# Designing a nanobody against a thiol-disulfide isomerase-like thioredoxin from Sphingobacteriaceae

Target sequence: MKKLSFILLFVAVSTGCFAQQVKPIKFSQLQNRYSSVNDTTYIINFWATWCAPCIKELPNFVQLQEQYRTDKLKVILVSMDFKSKLESSVQPFVKRNKIPLEVLLLDEKDQGAVIDEVDKSWSGALPGTLIINAKNDYRKFYERDFNFDELKDAYLLTKK

Starting nanobody, numbered sequentially rather than by an antibody scheme: EVQLLESGGGLVQPGGSLRLSCAASGRTSILYTMGWFRQAPGKGREFVATILLSNGDTYYGDSVKGRFTISRDNSKNTAYLQMNSLRAEDTAVYYCAAGLEGVLPSYPGAKGRYWGQGTQVTVSS

Predicted complex (target, then binder):
């Protein structure tokens, strides 16, 4: 019994430290992160659990991050689900699908202001993907879903 | 083309109830969501509620959660908003909205959305 109690405490701590926990984020914090003038290329995918084409394309983002794991590439999935759906929909989806990427939830009451700040041409429909490298002054927004070859081609356009 | 026909607005006392209806006609097969926004004088359009037409999942704005219920009748291409425990701050023009696939239901400026003409709801003591 005493060893089982110690193991349960250790497992609980380990679970709390892993990336399967979806974290709420304010847009200003997300923006500060991808606007850093380092040589990292950020791929920010805006998705939701209710968006079928978003879900269909998610494996391609996982595959891209793995194929280019030695590159300065960071893929981040940003859920546009309502914050009230974090525990009932978003977190269970991430866990069930064993998503290895960082997943955040946009914690903003005015999502429209965020959409306009990301790209003025964005119609407000998902999926949307921002590819940005602030050091190289590269920024492109895609309002579309991707197959793997299309996503790979879009990433390779960032390279000199 | 899609047309949205709203009904059910009116004058009600605080604590009362109203039921709004929105019937869609035309090319309704392209629609993924139906719902409501509202606009009080001097304010922008506020998200009220939406229902996903494929599975019936519902979403509510924070100010109406627990008081309003959105539902649908698939055979009539109609969504309903049951508004209970009405308050003075619920006074607004209520606009039916329908959206294409992927359109963020809470964003009033999204493209690929259709609007009704609006119906007035007035809650006065």
């Amino acid at each position: 019994m005493k060893k089982l109690s110690f193991i349960l405490l250790f497992v609980a701590v380990s679970t709390g430290c892993f990336a399967q926990q979806v974290k709420p984020i304010k847009f200003s914090q997300l923006q500060n992160r991808y606007s850093s003038v380092n040589d990292t290329t950020y791929i920010i995918n805006f998705w939701a659990t209710w968006c079928a084409p978003c879900i269909k394309e998610l494996p391609n983002f996982v595959q891209l991050q793995e194929q280019y794991r030695t590159d300065k590439l960071k893929v981040i999935l940003v859920s546009m689900d309502f914050k009230s759906k974090l525990e009932s929909s978003v977190q269970p989806f991430v866990k069930r699908n064993k998503i290895p990427l960082e997943v955040l939830l946009l914690d903003e009451k005015d999502q429209g202001a965020v959409i306009d700040e990301v790209d003025k041409s964005w119609s407000g429909a998902l999926p949307g993907t921002l590819i940005i490298n602030a050091k190289n002054d590269y920024r492109k927004f895609y309002e579309r879903d991707f197959n793997f070859d299309e996503l790979k081609d879009a990433y390779l356009l960032t390279k000199k | 083309e899609v047309q949205l026909l709203e009904s059910g607005g009116g004058l009600v006392q605080p604590g009362g109830s109203l039921r709004l209806s929105c019937a869609a006609s035309g090319r309704t097969s392209i629609l993924y969501t139906m719902g409501w926004f509202r606009q009080a004088p001097g304010k922008g359009r506020e998200f009220v509620a939406t229902i996903l037409l494929s599975n019936g999942d519902t979403y509510y704005g924070d100010s109406v959660k627990g008081r309003f219920t959105i539902s649908r009748d698939n055979s009539k291409n109609t969504a309903y908003l049951q508004m209970n425990s009405l308050r003075a701050e619920d006074t607004a023009v209520y606009y039916c909205a329908a959206g294409l696939e992927g359109v963020l239901p809470s964003y009033p400026g999204a493209k690929g959305r259709y609007w009704g003409q609006g119906t007035q709801v007035t809650v006065s003591s």

Every structure and change in binding here is predicted, not measured.

## Step 1

Problem: With L to T at position 104 in CDR3, is the binder predicted to become less sticky toward the target?

Solution: Yes, far less sticky. The binder's L104 nestles among target W50, M80, I115, G124 and L126, and forms a backbone hydrogen bond with G124. With threonine, no reliable pose emerges. This short, polar side chain probably cannot fill such a hydrophobic pocket.

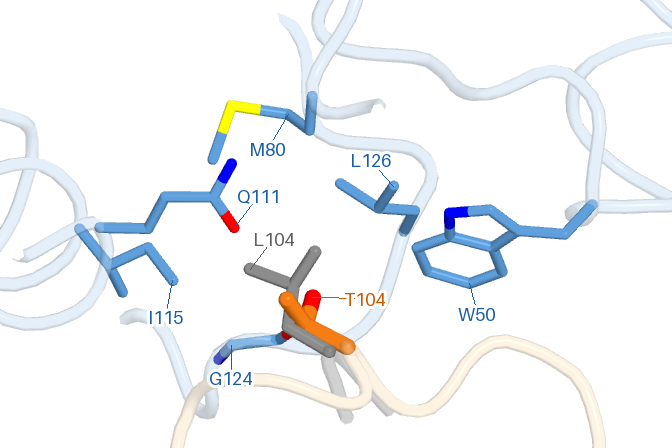
L to T at position 104, with the old side chain gray, the new one orange, and target residues including W50, M80 and L126 blue. These views use one predicted model apiece and draw its polar contacts as dashes; the text counts only contacts that most of the models share.

## Step 2

Problem: If we introduce Y to S at position 107 in CDR3, should we expect the binder to improve?

Solution: No, expect a steep decline. Tyrosine lies against target G112, I115 and G124, whereas serine only grazes I115. Glycines leave the backbone exposed, a surface that likely suits a broad, flat ring.

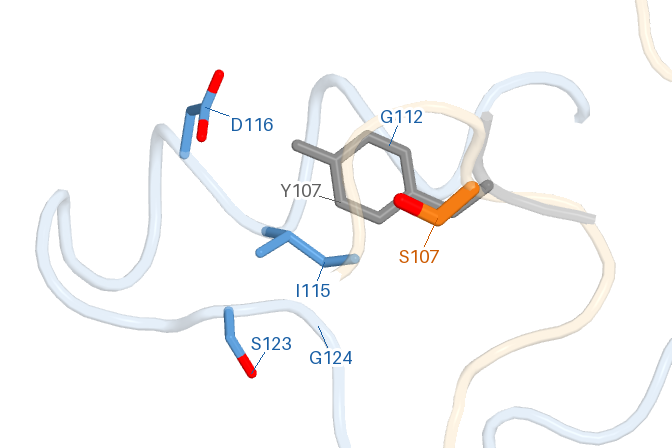
Y to S at position 107, beside target G112, I115 and G124.

## Step 3

Problem: How does Y to W at position 59 in CDR2 compare with the baseline, still the starting design, in predicted affinity?

Solution: It matches the baseline closely. Tryptophan keeps tyrosine's contacts with target F82 and K85 and also reaches W50. The extra aromatic surface apparently earns little, so the replacement is not kept.

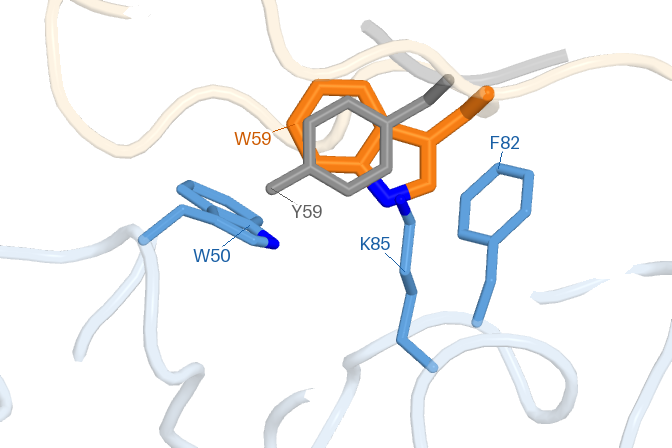
Y to W at position 59, beside target W50, F82 and K85.

## Step 4

Problem: With L to M at position 104, is the binder expected to keep, gain or lose binding?

Solution: It is likely to lose binding. Methionine preserves all of leucine's contacts and adds target W122, so the contacts alone do not explain the loss. Its flexible, unbranched chain may fit less snugly or cost more to hold still.

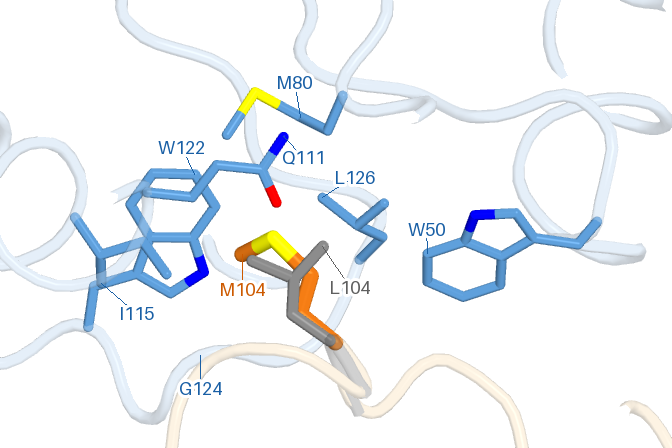
L to M at position 104, among target W50, M80, I115, W122 and L126.

## Step 5

Problem: Does E to I at position 101 in CDR3 make the modelled binder less sticky?

Solution: Yes, less sticky. Both side chains rest on target P53, and the binder's Y32 even gains a hydrogen bond to the backbone of target W50. The contacts leave the decline unexplained, though the site may be exposed enough to prefer a charged residue.

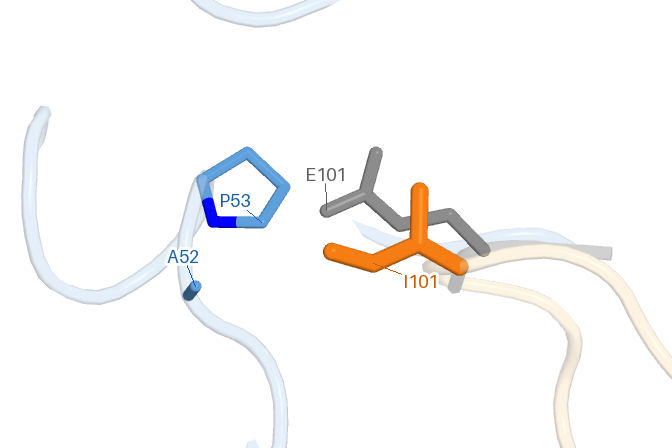
E to I at position 101, beside target A52 and P53.

## Step 6

Problem: Should we expect Y to N at position 59 to improve the binder?

Solution: Yes, an improvement is expected, and this design becomes the baseline. Asparagine keeps the contact with target F82 but gives up K85. Elsewhere, the binder's T50 meets F82, while its D57 and D62 form salt bridges with target K85 and K109, respectively. A smaller residue may let its neighbours approach the target in a way that tyrosine and tryptophan do not.

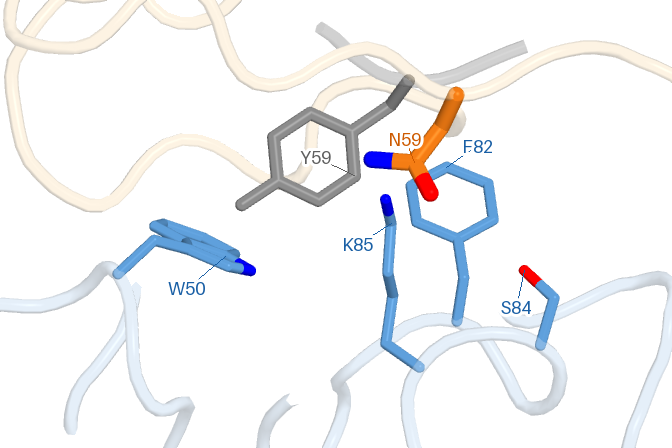
Y to N at position 59, near target F82, S84 and K85.

## Step 7

Problem: How does T to S at position 58 in CDR2 compare with the new baseline in computed affinity?

Solution: The two are about level. Either residue hydrogen bonds to target K85 through its backbone, which probably makes threonine's extra methyl group unimportant. The baseline keeps T58.

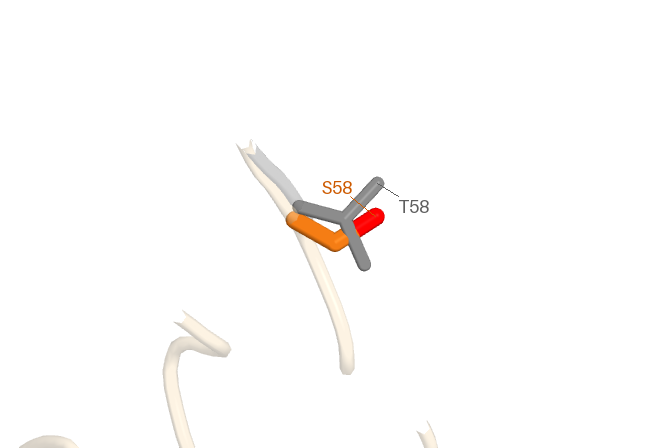
T to S at position 58, with no target residue close enough to be drawn.

## Step 8

Problem: Is Y to M at position 107 expected to keep, gain or lose binding?

Solution: It is likely to lose a great deal. Methionine touches target G112, I115 and G124 just as tyrosine does, but the binder's A110 loses contact with G124. Hydrophobicity alone seems insufficient: the rigid ring may both cover the surface and brace the nearby loop.

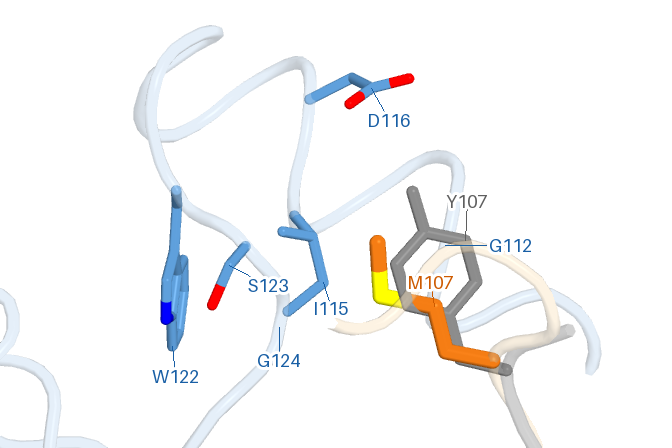
Y to M at position 107, beside target G112, I115 and G124.

## Step 9

Problem: With L to A at position 104, is the binder predicted to become less sticky?

Solution: Yes, much less sticky. Leucine's well-defined seat gives way to a complex that cannot be modelled with confidence. Alanine is nonpolar, but its lone methyl group presumably leaves most of the space between target W50, M80, I115 and L126 empty.

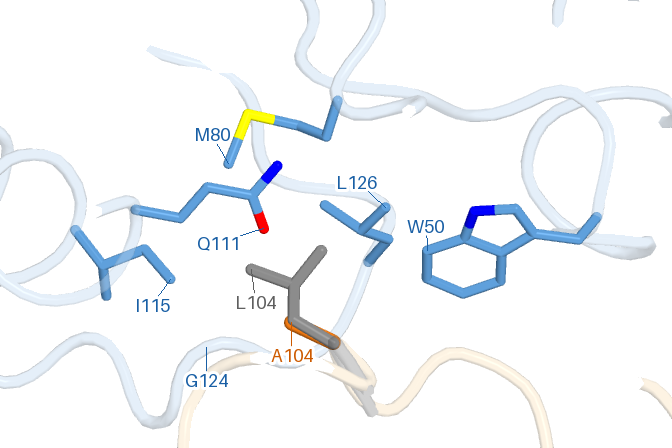
L to A at position 104, among target W50, M80, I115 and L126.

## Step 10

Problem: If we introduce V to L at position 103 in CDR3, should we expect an improvement?

Solution: No, expect a decline. Both residues only brush target W50, G124 and A125. The binder gains hydrogen bonds from Y32 to the target's W50 backbone and from Y107 to target D116, but its E101 leaves P53 and its A110 leaves G124. These scattered changes suggest that position 103 acts through the shape of the loop.

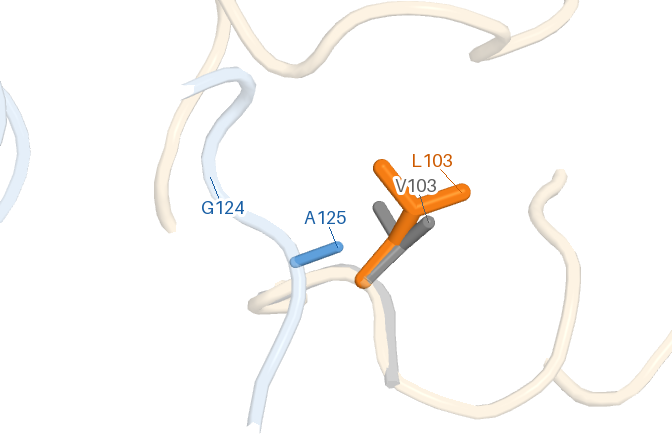
V to L at position 103, beside target G124 and A125.

## Step 11

Problem: How does L to P at position 104 compare with the baseline in predicted affinity?

Solution: It falls far short, and its placement on the target is uncertain. Proline lacks leucine's reach into the pocket and restricts the backbone. It also has no amide hydrogen, which could compromise the backbone hydrogen bond with target G124.

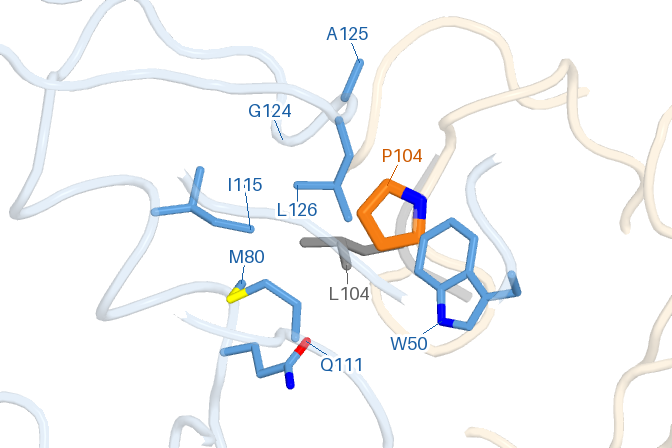
L to P at position 104, near target W50, G124 and L126.

## Step 12

Problem: With D to A at position 57 in CDR2, is the binder expected to keep, gain or lose binding?

Solution: A large loss is likely. Aspartate forms a salt bridge with target K85, while alanine makes no lasting contact with the target. The charge pair appears to be an important anchor for CDR2, and its arrival may account for part of the gain in step 6.

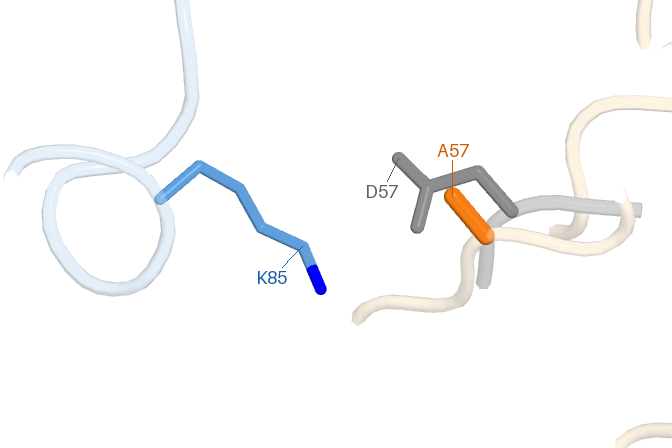
D to A at position 57, near target K85.

## Step 13

Problem: Does Y to Q at position 107 make the modelled binder less sticky?

Solution: Yes, by a wide margin. Glutamine retains the contact with target I115 but loses G112 and G124. With serine and methionine also faring poorly, the likeliest reading is that this patch needs the ring's size and shape.

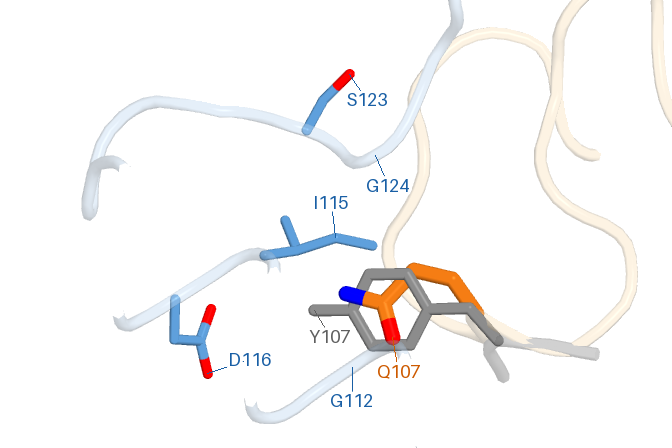
Y to Q at position 107, beside target G112, I115 and G124.

## Step 14

Problem: Should we expect L to S at position 104 to improve the binder?

Solution: No, expect a sharp decline, with no dependable pose. Serine offers a small, polar group where leucine buries a branched hydrocarbon. Of the replacements here, only methionine keeps a defined complex, which suggests that the pocket requires nonpolar bulk.

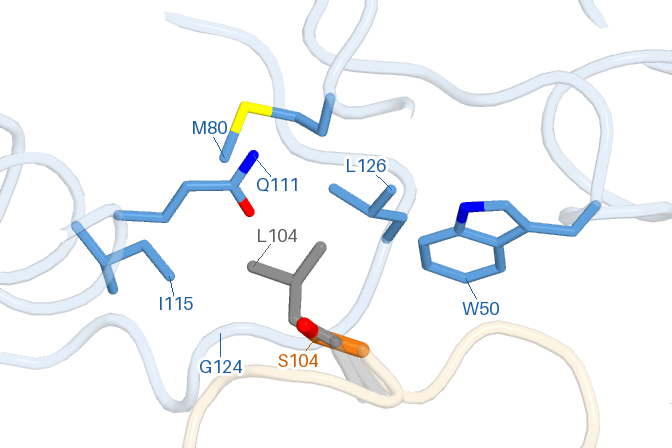
L to S at position 104, among target W50, M80, I115 and L126.

## Step 15

Problem: How does S to A at position 106 in CDR3 compare with the baseline in computed affinity?

Solution: It outperforms the baseline and takes its place. Both residues touch target F82, and the salt bridge between binder D62 and target K109 disappears, so no new contact explains the gain. Serine's hydrogen bond to target Q111 in the starting design is already absent before this step. Removing an unpaired hydroxyl beside an aromatic ring may make burial easier.

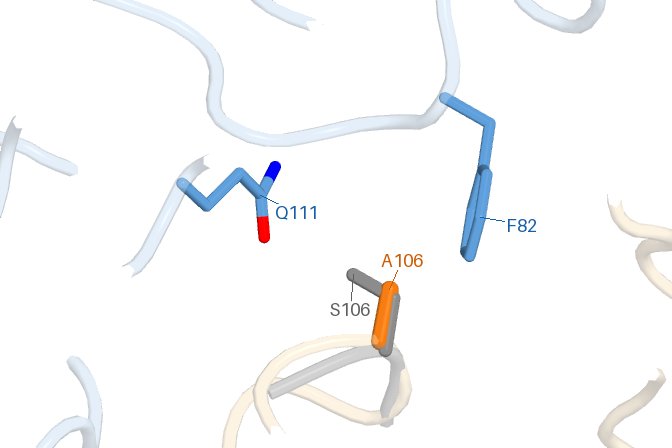
S to A at position 106, beside target F82 and Q111.

## Step 16

Problem: Is D to Y at position 57 expected to keep, gain or lose binding?

Solution: It is likely to lose binding. Tyrosine trades the salt bridge for contacts with target W50 and K85 and a hydrogen bond to target D81. The binder's N59 gains contact with K85, while its T50 loses F82. The new interactions seem to compensate only partly for the missing charge pair, and D57 stays.

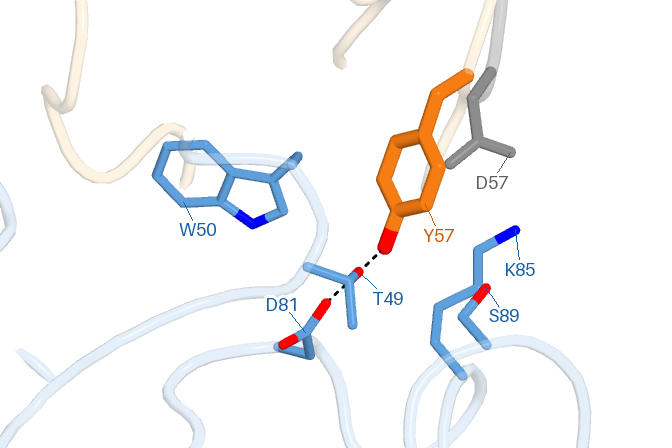
D to Y at position 57, near target W50, D81 and K85.

## What the predictions favor

The best design carries Y to N at position 59 and S to A at position 106. It is predicted to bind far better than the starting nanobody, with a confidently modelled interface.

Final sequence: EVQLLESGGGLVQPGGSLRLSCAASGRTSILYTMGWFRQAPGKGREFVATILLSNGDTNYGDSVKGRFTISRDNSKNTAYLQMNSLRAEDTAVYYCAAGLEGVLPAYPGAKGRYWGQGTQVTVSS

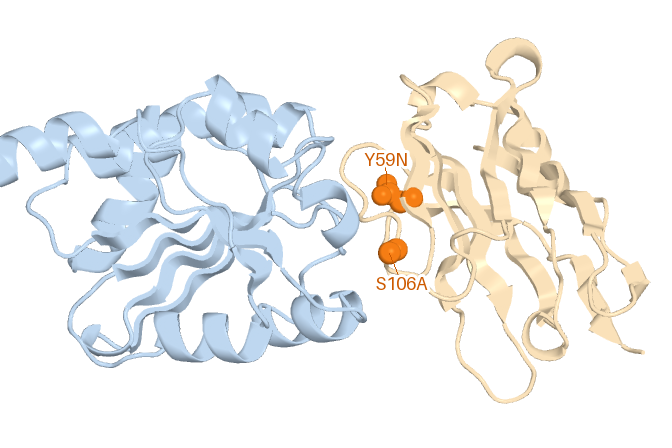
The final complex, with the target pale blue, the binder pale orange, and the side chains changed at positions 59 and 106 as orange spheres.

The predictions favor three anchors on the binder. Leucine at 104 fills the pocket formed by target W50, M80, I115, G124 and L126. Tyrosine at 107 covers target G112, I115 and G124. Aspartate at 57 pairs with target K85. Backbone hydrogen bonds from binder G102, L104 and K111 to target L126, G124 and S123, respectively, also secure CDR3.

Target F82 is surrounded by binder F47, T50, N59, P105 and A106. Here the predictions favor compact side chains: asparagine over an aromatic ring at 59, and alanine over serine at 106. Position 58 accepts threonine or serine.

They argue against small or polar residues or proline at 104, giving up the ring at 107, and removing the charge at 57. Methionine at 104, isoleucine at 101 and leucine at 103 carry smaller predicted penalties. On this target, a suitable shape and charge appear to matter more than added contacts.